Biochemist: The target is a carrier domain-containing protein from Paenibacillaceae.

Target sequence: MSMAAEALTGKVVDIIAGIANRPAAETSAGHSLAEDLGIDSILMLELLARLEEEFGFELEIDDLRPEKLRSVEAVVRFVREKAGS

Starting minibinder sequence: SSEKRRELKRFRRRNSLLFAYEAWKIKEKYKDEKDVEEALKKAKEELKKFFEEQLKKMNLSEEQKKILEEVLEEMLELLEREFEKIKKERNQ

In silico complex, binder last:
Amino acid sequence: MSMAAEALTGKVVDIIAGIANRPAAETSAGHSLAEDLGIDSILMLELLARLEEEFGFELEIDDLRPEKLRSVEAVVRFVREKAGS
Amino acid sequence: SSEKRRELKRFRRRNSLLFAYEAWKIKEKYKDEKDVEEALKKAKEELKKFFEEQLKKMNLSEEQKKILEEVLEEMLELLEREFEKIKKERNQ
């Protein structure tokens, strides 16, 4: 993993943890946003808005698929793809 | 006014994203039902219920209500397309 990719992962985890109101140290790649971190639809929209701002991409309807956004790891992958495009 | 138009665009975008997220979750809930037509019917009913719940929570202008109705229709069409894809996949 490159230094830039590691920094992106760290930023995404920090944002997720902040939205969930939990310590980043207690947030792992395998955590489910809904089931483990308690992120509901409202918090999900807030999370996505923060990611748009931080990484400079614009969300589309097809981006909101559950499989792309289910876990911390999935969101990291999603951001990497949107920001790398 | 230009400020009001910007607010309505922001309102539409936020609700399009919210309803899309909800519609995708509803699709996941019903995607494996054996009767695809019944699954679609249930999915649409659930999204319409979510829409009614949003109307009860919000004090919306007539313009905002119209926008939200348009958003609902767009997401109902999305559900129709997604369940048509499921039907085709099962017939392969």

Structural biologist: All the structures and binding changes we discuss are computed predictions, not laboratory measurements.

Biochemist: What does L78G do in the binder's third helix?

Structural biologist: It is predicted to bind far worse than the start. Leu78 only grazes target Ile61, yet with glycine the binder cannot be placed reliably on the target. Glycine removes a hydrophobic side chain and favors helices poorly, so the cost may lie in the binder's own fold. The start remains the working design.

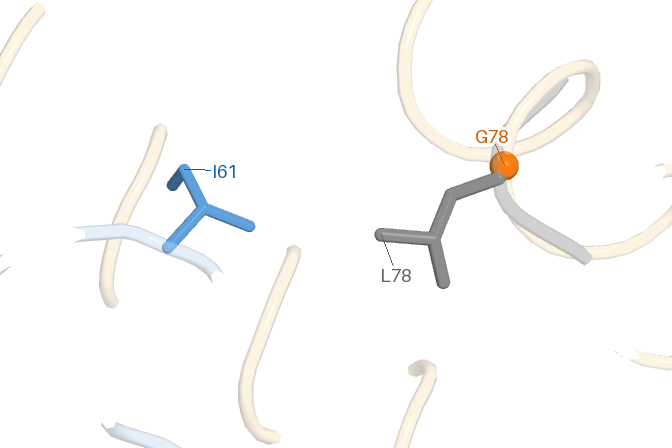
L78G overlaid on the earlier pose, with the old side chain in gray, the new residue in orange and target Ile61 in blue. Throughout, dashed lines are the polar contacts of just the one model drawn; a bond that most other predictions lack is treated as absent in the text.

Biochemist: And L18W, in the first helix?

Structural biologist: Computed binding goes down sharply, so the leucine stays. Leu18 rests against target Ser41 and Leu45, while the tryptophan variant has no dependable binding arrangement. The double ring is probably too bulky for that spot.

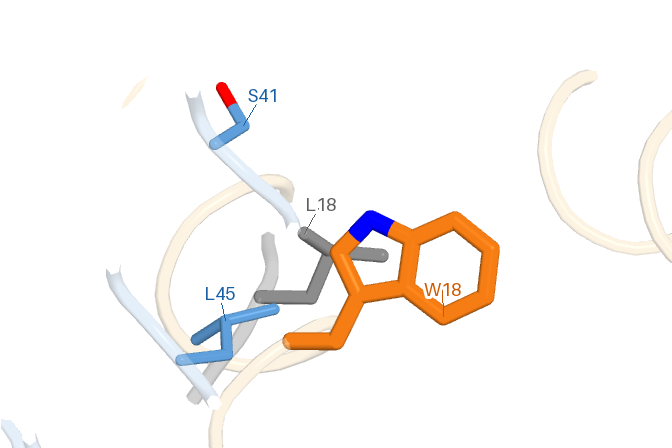
L18W beside target Ser41 and Leu45.

Biochemist: How about W24F, further along that helix?

Structural biologist: That comes out far ahead in the prediction and becomes the working design. Trp24 donates a hydrogen bond to the backbone of target Ile61 and lies against Leu64, Arg65 and Pro66. Phenylalanine gives up the bond but makes close contact with all of these, Ile61 included. I infer that a compact, nonpolar ring fits this patch well enough to outweigh the lost bond.

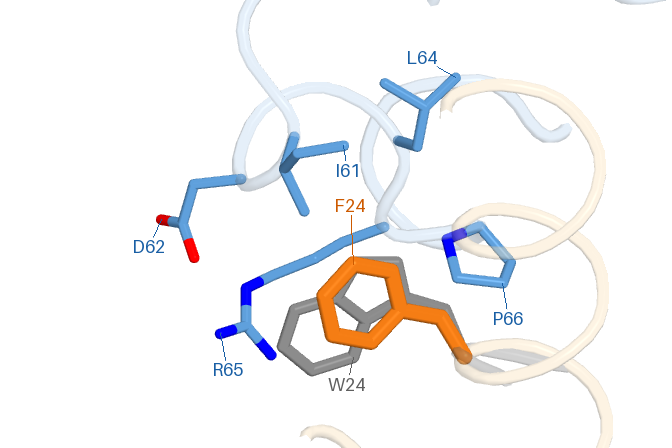
W24F among target Ile61, Asp62, Leu64, Arg65 and Pro66.

Biochemist: What happens with R14K, L17M, Y21L and F24L together, all in the first helix?

Structural biologist: The variant is predicted to bind worse and is set aside. Lys14 leans on target Leu45, which arginine only brushes, and Met17 keeps leucine's contacts with target Leu45, Leu59 and Leu64. Leu21 exchanges target Ser41 for Leu48, while Leu24 loses target Ile61 and Arg65.

Elsewhere, binder Lys25 loses its hydrogen bond to target Ser41, although binder Arg13 and Glu28 gain salt bridges to target Glu58 and Arg70, respectively. Removing both aromatic rings may cost more than those bridges repay, but no single replacement can be blamed.

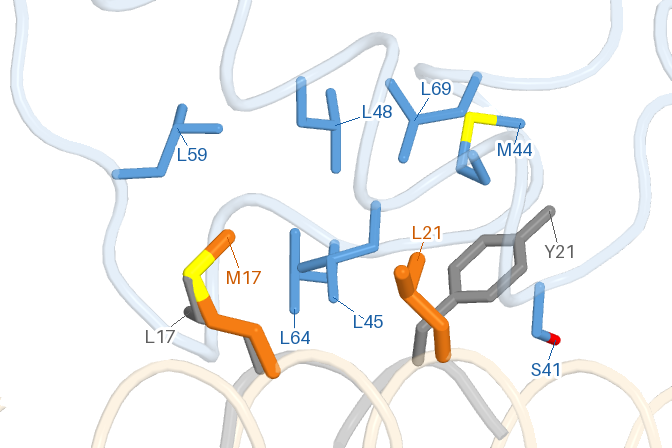
Y21L and L17M with nearby target residues, including Met44, Leu45, Leu48, Leu59 and Leu64.

Biochemist: And the combination of R13M, L18A, Y21R and E82D?

Structural biologist: It falls far behind in the prediction, with no trustworthy placement on the target. In the working design, Arg13 forms a salt bridge with target Glu52, and Glu82 on the third helix forms one with target Arg65. Binder Leu18 and Tyr21 cover the hydrophobic surface around target Leu45. The variant removes a charge, shortens an acid, trims the leucine and puts arginine opposite nonpolar side chains. Any of these could contribute, and none is kept.

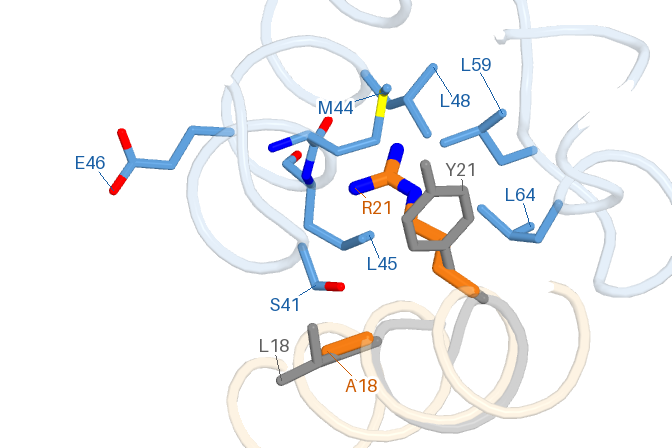
Y21R and L18A overlaid on the earlier pose, near target Ser41, Met44, Leu45 and Leu64.

Biochemist: What about reversing a first-helix charge with K25E?

Structural biologist: Computed binding goes down, and the lysine is retained. Lys25 hydrogen-bonds to target Ser41 and touches Pro66. Glutamate keeps only the proline contact, and binder Tyr21 also slips off target Leu45. The lysine's bond may help seat this stretch of helix.

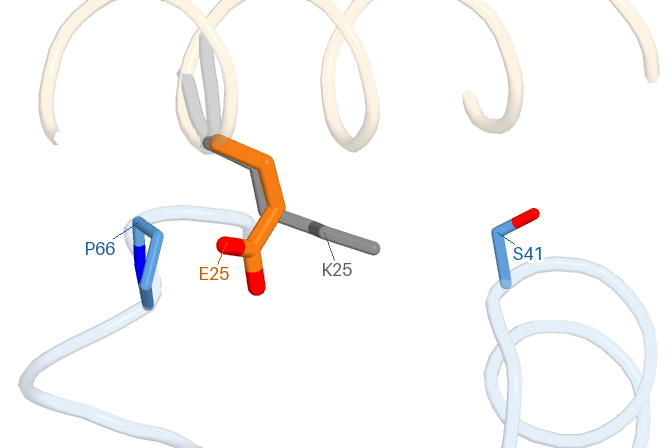
K25E with target Ser41 and Pro66.

Biochemist: And the opposite reversal, E69K, in the third helix?

Structural biologist: Predicted binding is about the same. Neither side chain has a lasting contact with the target, which probably explains the indifference. The working design keeps Glu69.

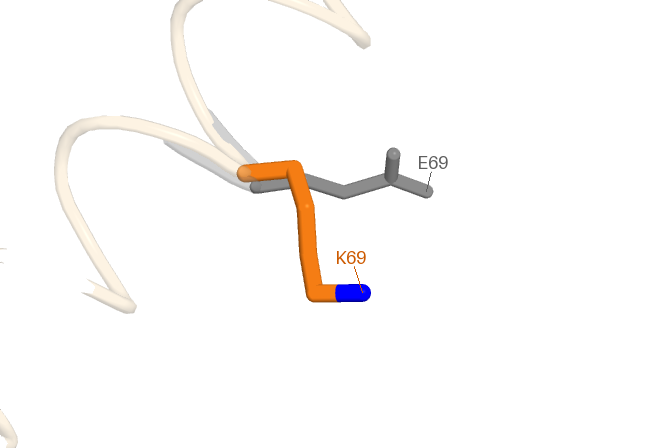
E69K, with no target residue near enough to show.

Biochemist: How do A20V, Y21H, E22T and M75I fare together?

Structural biologist: This variant is predicted to bind far worse and is dropped. In the working design, Ala20 sits against target Ile61, which Met75 on the third helix just brushes. Binder Tyr21 covers target Ser41, Met44, Leu45 and Leu64, and binder Glu22 hydrogen-bonds to that serine. The variant yields no reliable complex, so its contacts are unknown. Crowding by valine, histidine's smaller and more polar ring, and threonine's short reach are all possible causes.

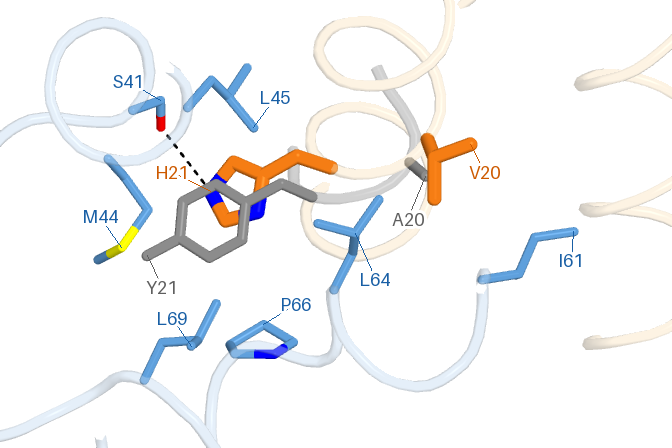
Y21H and A20V near target Ser41, Met44, Leu45, Ile61 and Leu64.

Biochemist: What does E28D do, late in the first helix?

Structural biologist: It comes out level in the prediction, so Glu28 stays. Either acid sits near the negatively charged Glu67 of the target, and shortening the side chain presumably leaves that repulsion in place.

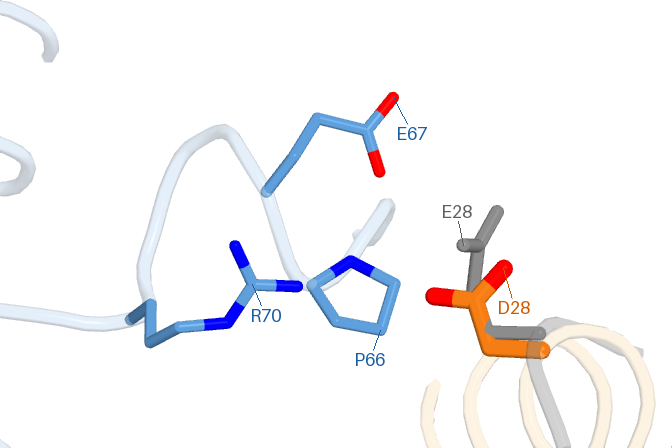
E28D with target Pro66, Glu67 and Arg70.

Biochemist: And adding a hydroxyl with F24Y?

Structural biologist: That is predicted to bind worse. Tyrosine meets target Ile61, Leu64, Arg65 and Pro66 just as phenylalanine does, so the contacts don't explain the difference. Perhaps shielding a polar group from water is costly here, which would also fit the tryptophan result. Phe24 is kept.

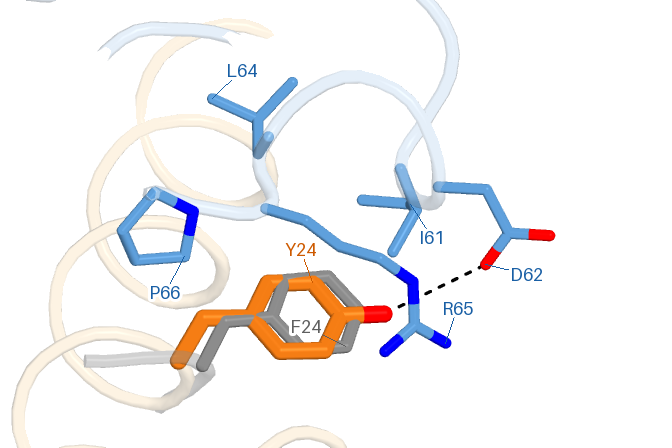
F24Y among target Ile61, Asp62, Leu64, Arg65 and Pro66.

Biochemist: What about E22M, on the same helix?

Structural biologist: Computed binding drops steeply, so the glutamate stays. Glu22 hydrogen-bonds to target Ser41, whereas methionine hardly reaches it. Binder Lys25 loses its own bond to that serine, and binder Leu18 comes away from target Ser41 and Ile42. A new salt bridge from binder Arg13 to target Glu58 does not compensate. Glu22 seems to hold a small network of contacts together.

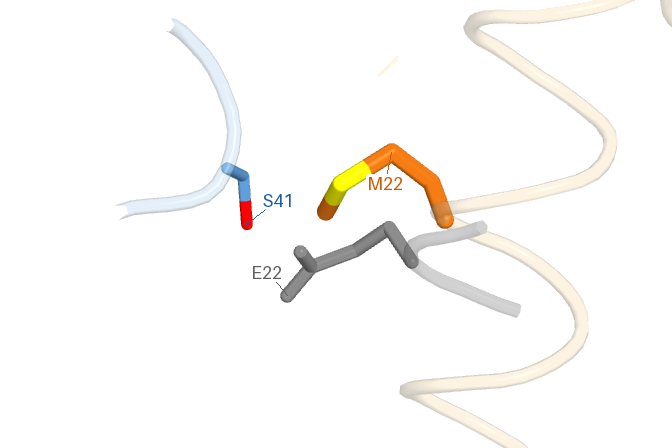
E22M beside target Ser41.

Biochemist: How does the larger ring of Y21W do?

Structural biologist: It comes out behind in the prediction. Tryptophan keeps tyrosine's contacts with target Ser41, Met44, Leu45 and Leu64 and adds Pro66 and Leu69, so the contacts alone don't account for the result. A ring can touch more surface while fitting it less comfortably, which may be the case here. Tyr21 remains.

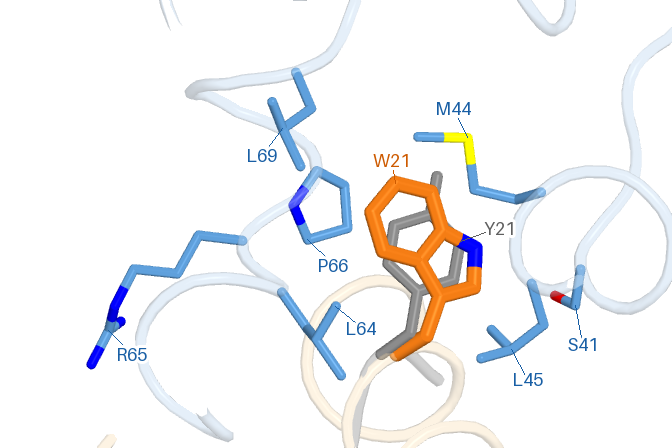
Y21W near target Ser41, Met44, Leu45, Leu64, Pro66 and Leu69.

Biochemist: And S16V, Y21I, K25Y and K27W along the first helix?

Structural biologist: Computed binding is essentially unchanged, and the working design stands. Val16 presses on target Ile61, which serine only skims, while binder Ala20 loses that contact. Ile21 keeps the tyrosine's partners. Tyr25 trades lysine's bond to target Ser41 for one to the backbone of target Ile39, and lies along Asp40 and Ser41.

Trp27 removes a positive charge near target Arg65 and reaches Pro66, and binder Glu28 gains a salt bridge to target Arg70. Gains and losses may cancel. In this company, at least, binder position 21 need not be aromatic.

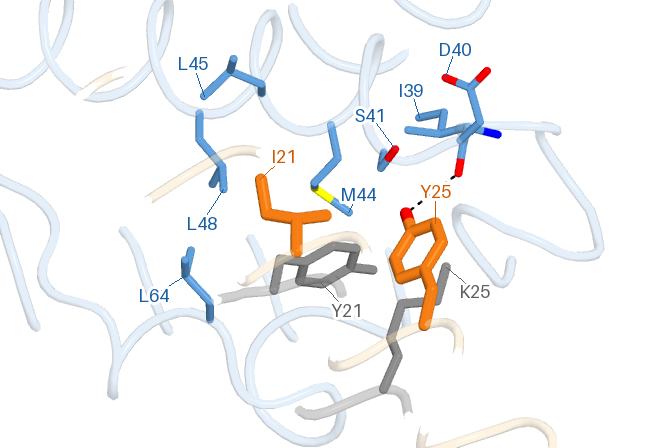
Y21I and K25Y near target Ile39, Asp40, Ser41, Met44, Leu45 and Leu64.

Biochemist: What comes of R14F, Y21M, F24W and K25Y?

Structural biologist: The prediction puts that variant behind, so it is not adopted. Phe14 settles onto target Leu45, Met21 keeps the tyrosine's partners, and Trp24 regains its backbone bond to target Ile61. Here, though, Tyr25 merely grazes target Pro66. Binder positions 22 and 25 both lose their bonds to target Ser41, and binder Leu18 loses target Ser41 and Ile42. That loosening and the return of tryptophan are plausible causes, but they cannot be separated.

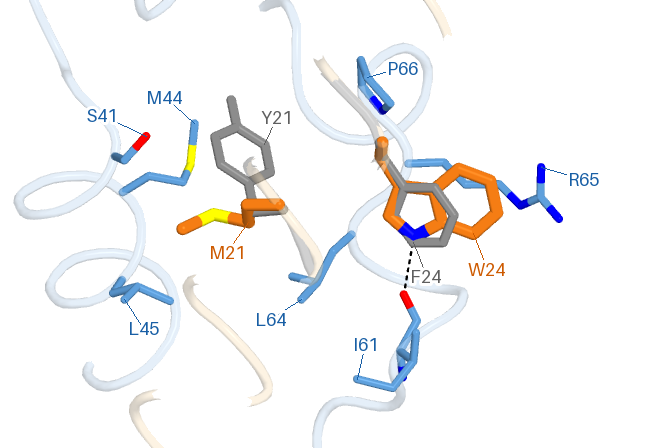
Y21M and F24W near target Ser41, Met44, Leu45, Ile61, Leu64 and Pro66.

Biochemist: How about E7R, K27A, K31E and K34P?

Structural biologist: Computed binding goes up, and all four enter the working design. Positions 7 and 31 in the binder's first helix and 34 in the following loop have no persistent target contact before or after. Ala27 has none either, but it removes the lysine's charge from beside target Arg65. Binder Tyr21 now reaches target Leu69, while binder Glu28 meets target Pro66 and forms a salt bridge with Arg70.

Better charge matching is a reasonable guess. However, no replacement is isolated, and the same relief and bridge appear in earlier variants that bring no predicted gain.

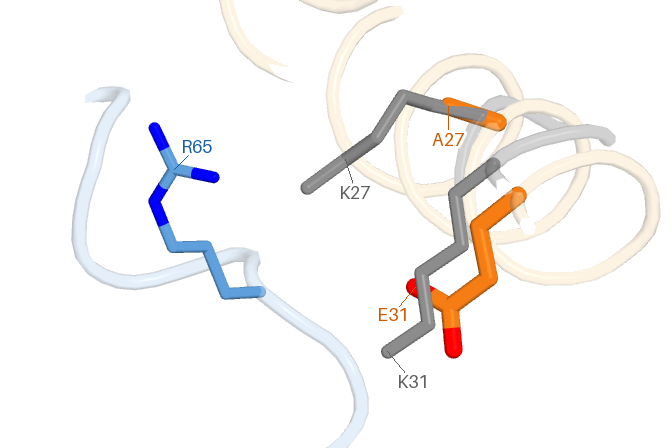
K27A and K31E, shown with target Arg65.

Biochemist: And E3R, A27V, Y30L and E37D?

Structural biologist: The variant roughly ties with the working design in the prediction and is not carried forward. The first three positions lie in the binder's first helix and the other in its second. None engages the target consistently with either side chain, which fits the lack of change.

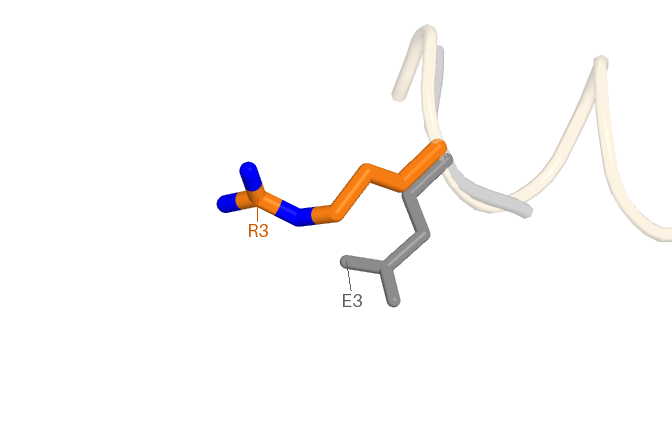
E3R, with no target residue close enough to draw.

Biochemist: What does L18G do?

Structural biologist: It is predicted to bind worse, so Leu18 stays. The leucine covers target Ser41, Ile42 and Leu45, while glycine scarcely reaches Leu45. Binder Leu17 and Tyr21 also lose target Leu45, and the tyrosine loses target Leu69, although binder Phe24 picks up target Asp62. Taken with L18W, this suggests a site suited to a medium-sized hydrophobic side chain.

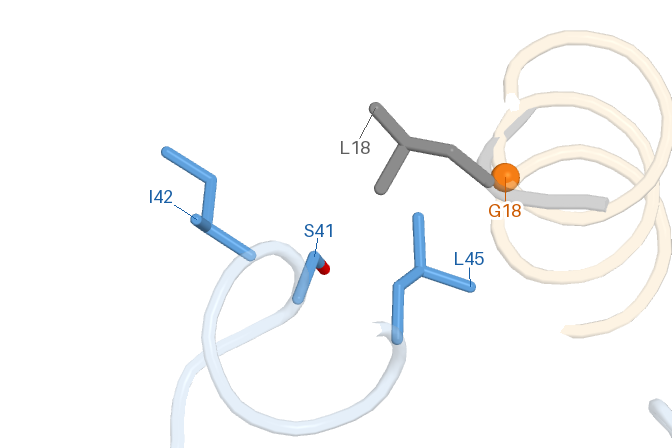
L18G with target Ser41, Ile42 and Leu45.

Biochemist: Which design is best overall?

Structural biologist: The one carrying W24F, E7R, K27A, K31E and K34P. It is predicted to bind far better than the start, with a confidently modelled interface.

Its sequence: SSEKRRRLKRFRRRNSLLFAYEAFKIAEKYEDEPDVEEALKKAKEELKKFFEEQLKKMNLSEEQKKILEEVLEEMLELLEREFEKIKKERNQ

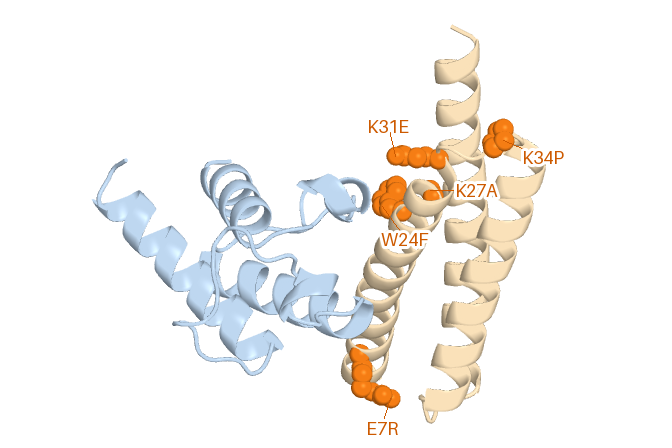
The whole final complex, with the target in pale blue, the binder in pale orange and side chains that differ from the start as orange spheres.

Biochemist: So what does this target want from a binder?

Structural biologist: The predictions favor a helix with a closely fitted hydrophobic face. Binder Leu17, Leu18 and Tyr21 cover the surface around target Leu45 and Leu64, and the small Ala20 sits against target Ile61. Among single replacements in the binder, leucine beats glycine and tryptophan at 18, tyrosine beats tryptophan at 21, and phenylalanine beats tryptophan and tyrosine at 24.

Around that face, they favor hydrogen bonds to target Ser41 from binder Glu22 and Lys25. Binder Arg13, Glu28 and Glu82 pair with target Glu52, Arg70 and Arg65, respectively, and an uncharged residue at binder position 27 may help, though the separate worth of these features is uncertain.

The predictions argue against glycine at binder positions 18 and 78, oversized rings on the hydrophobic face, and replacements that strip target Ser41 of its hydrogen bonds.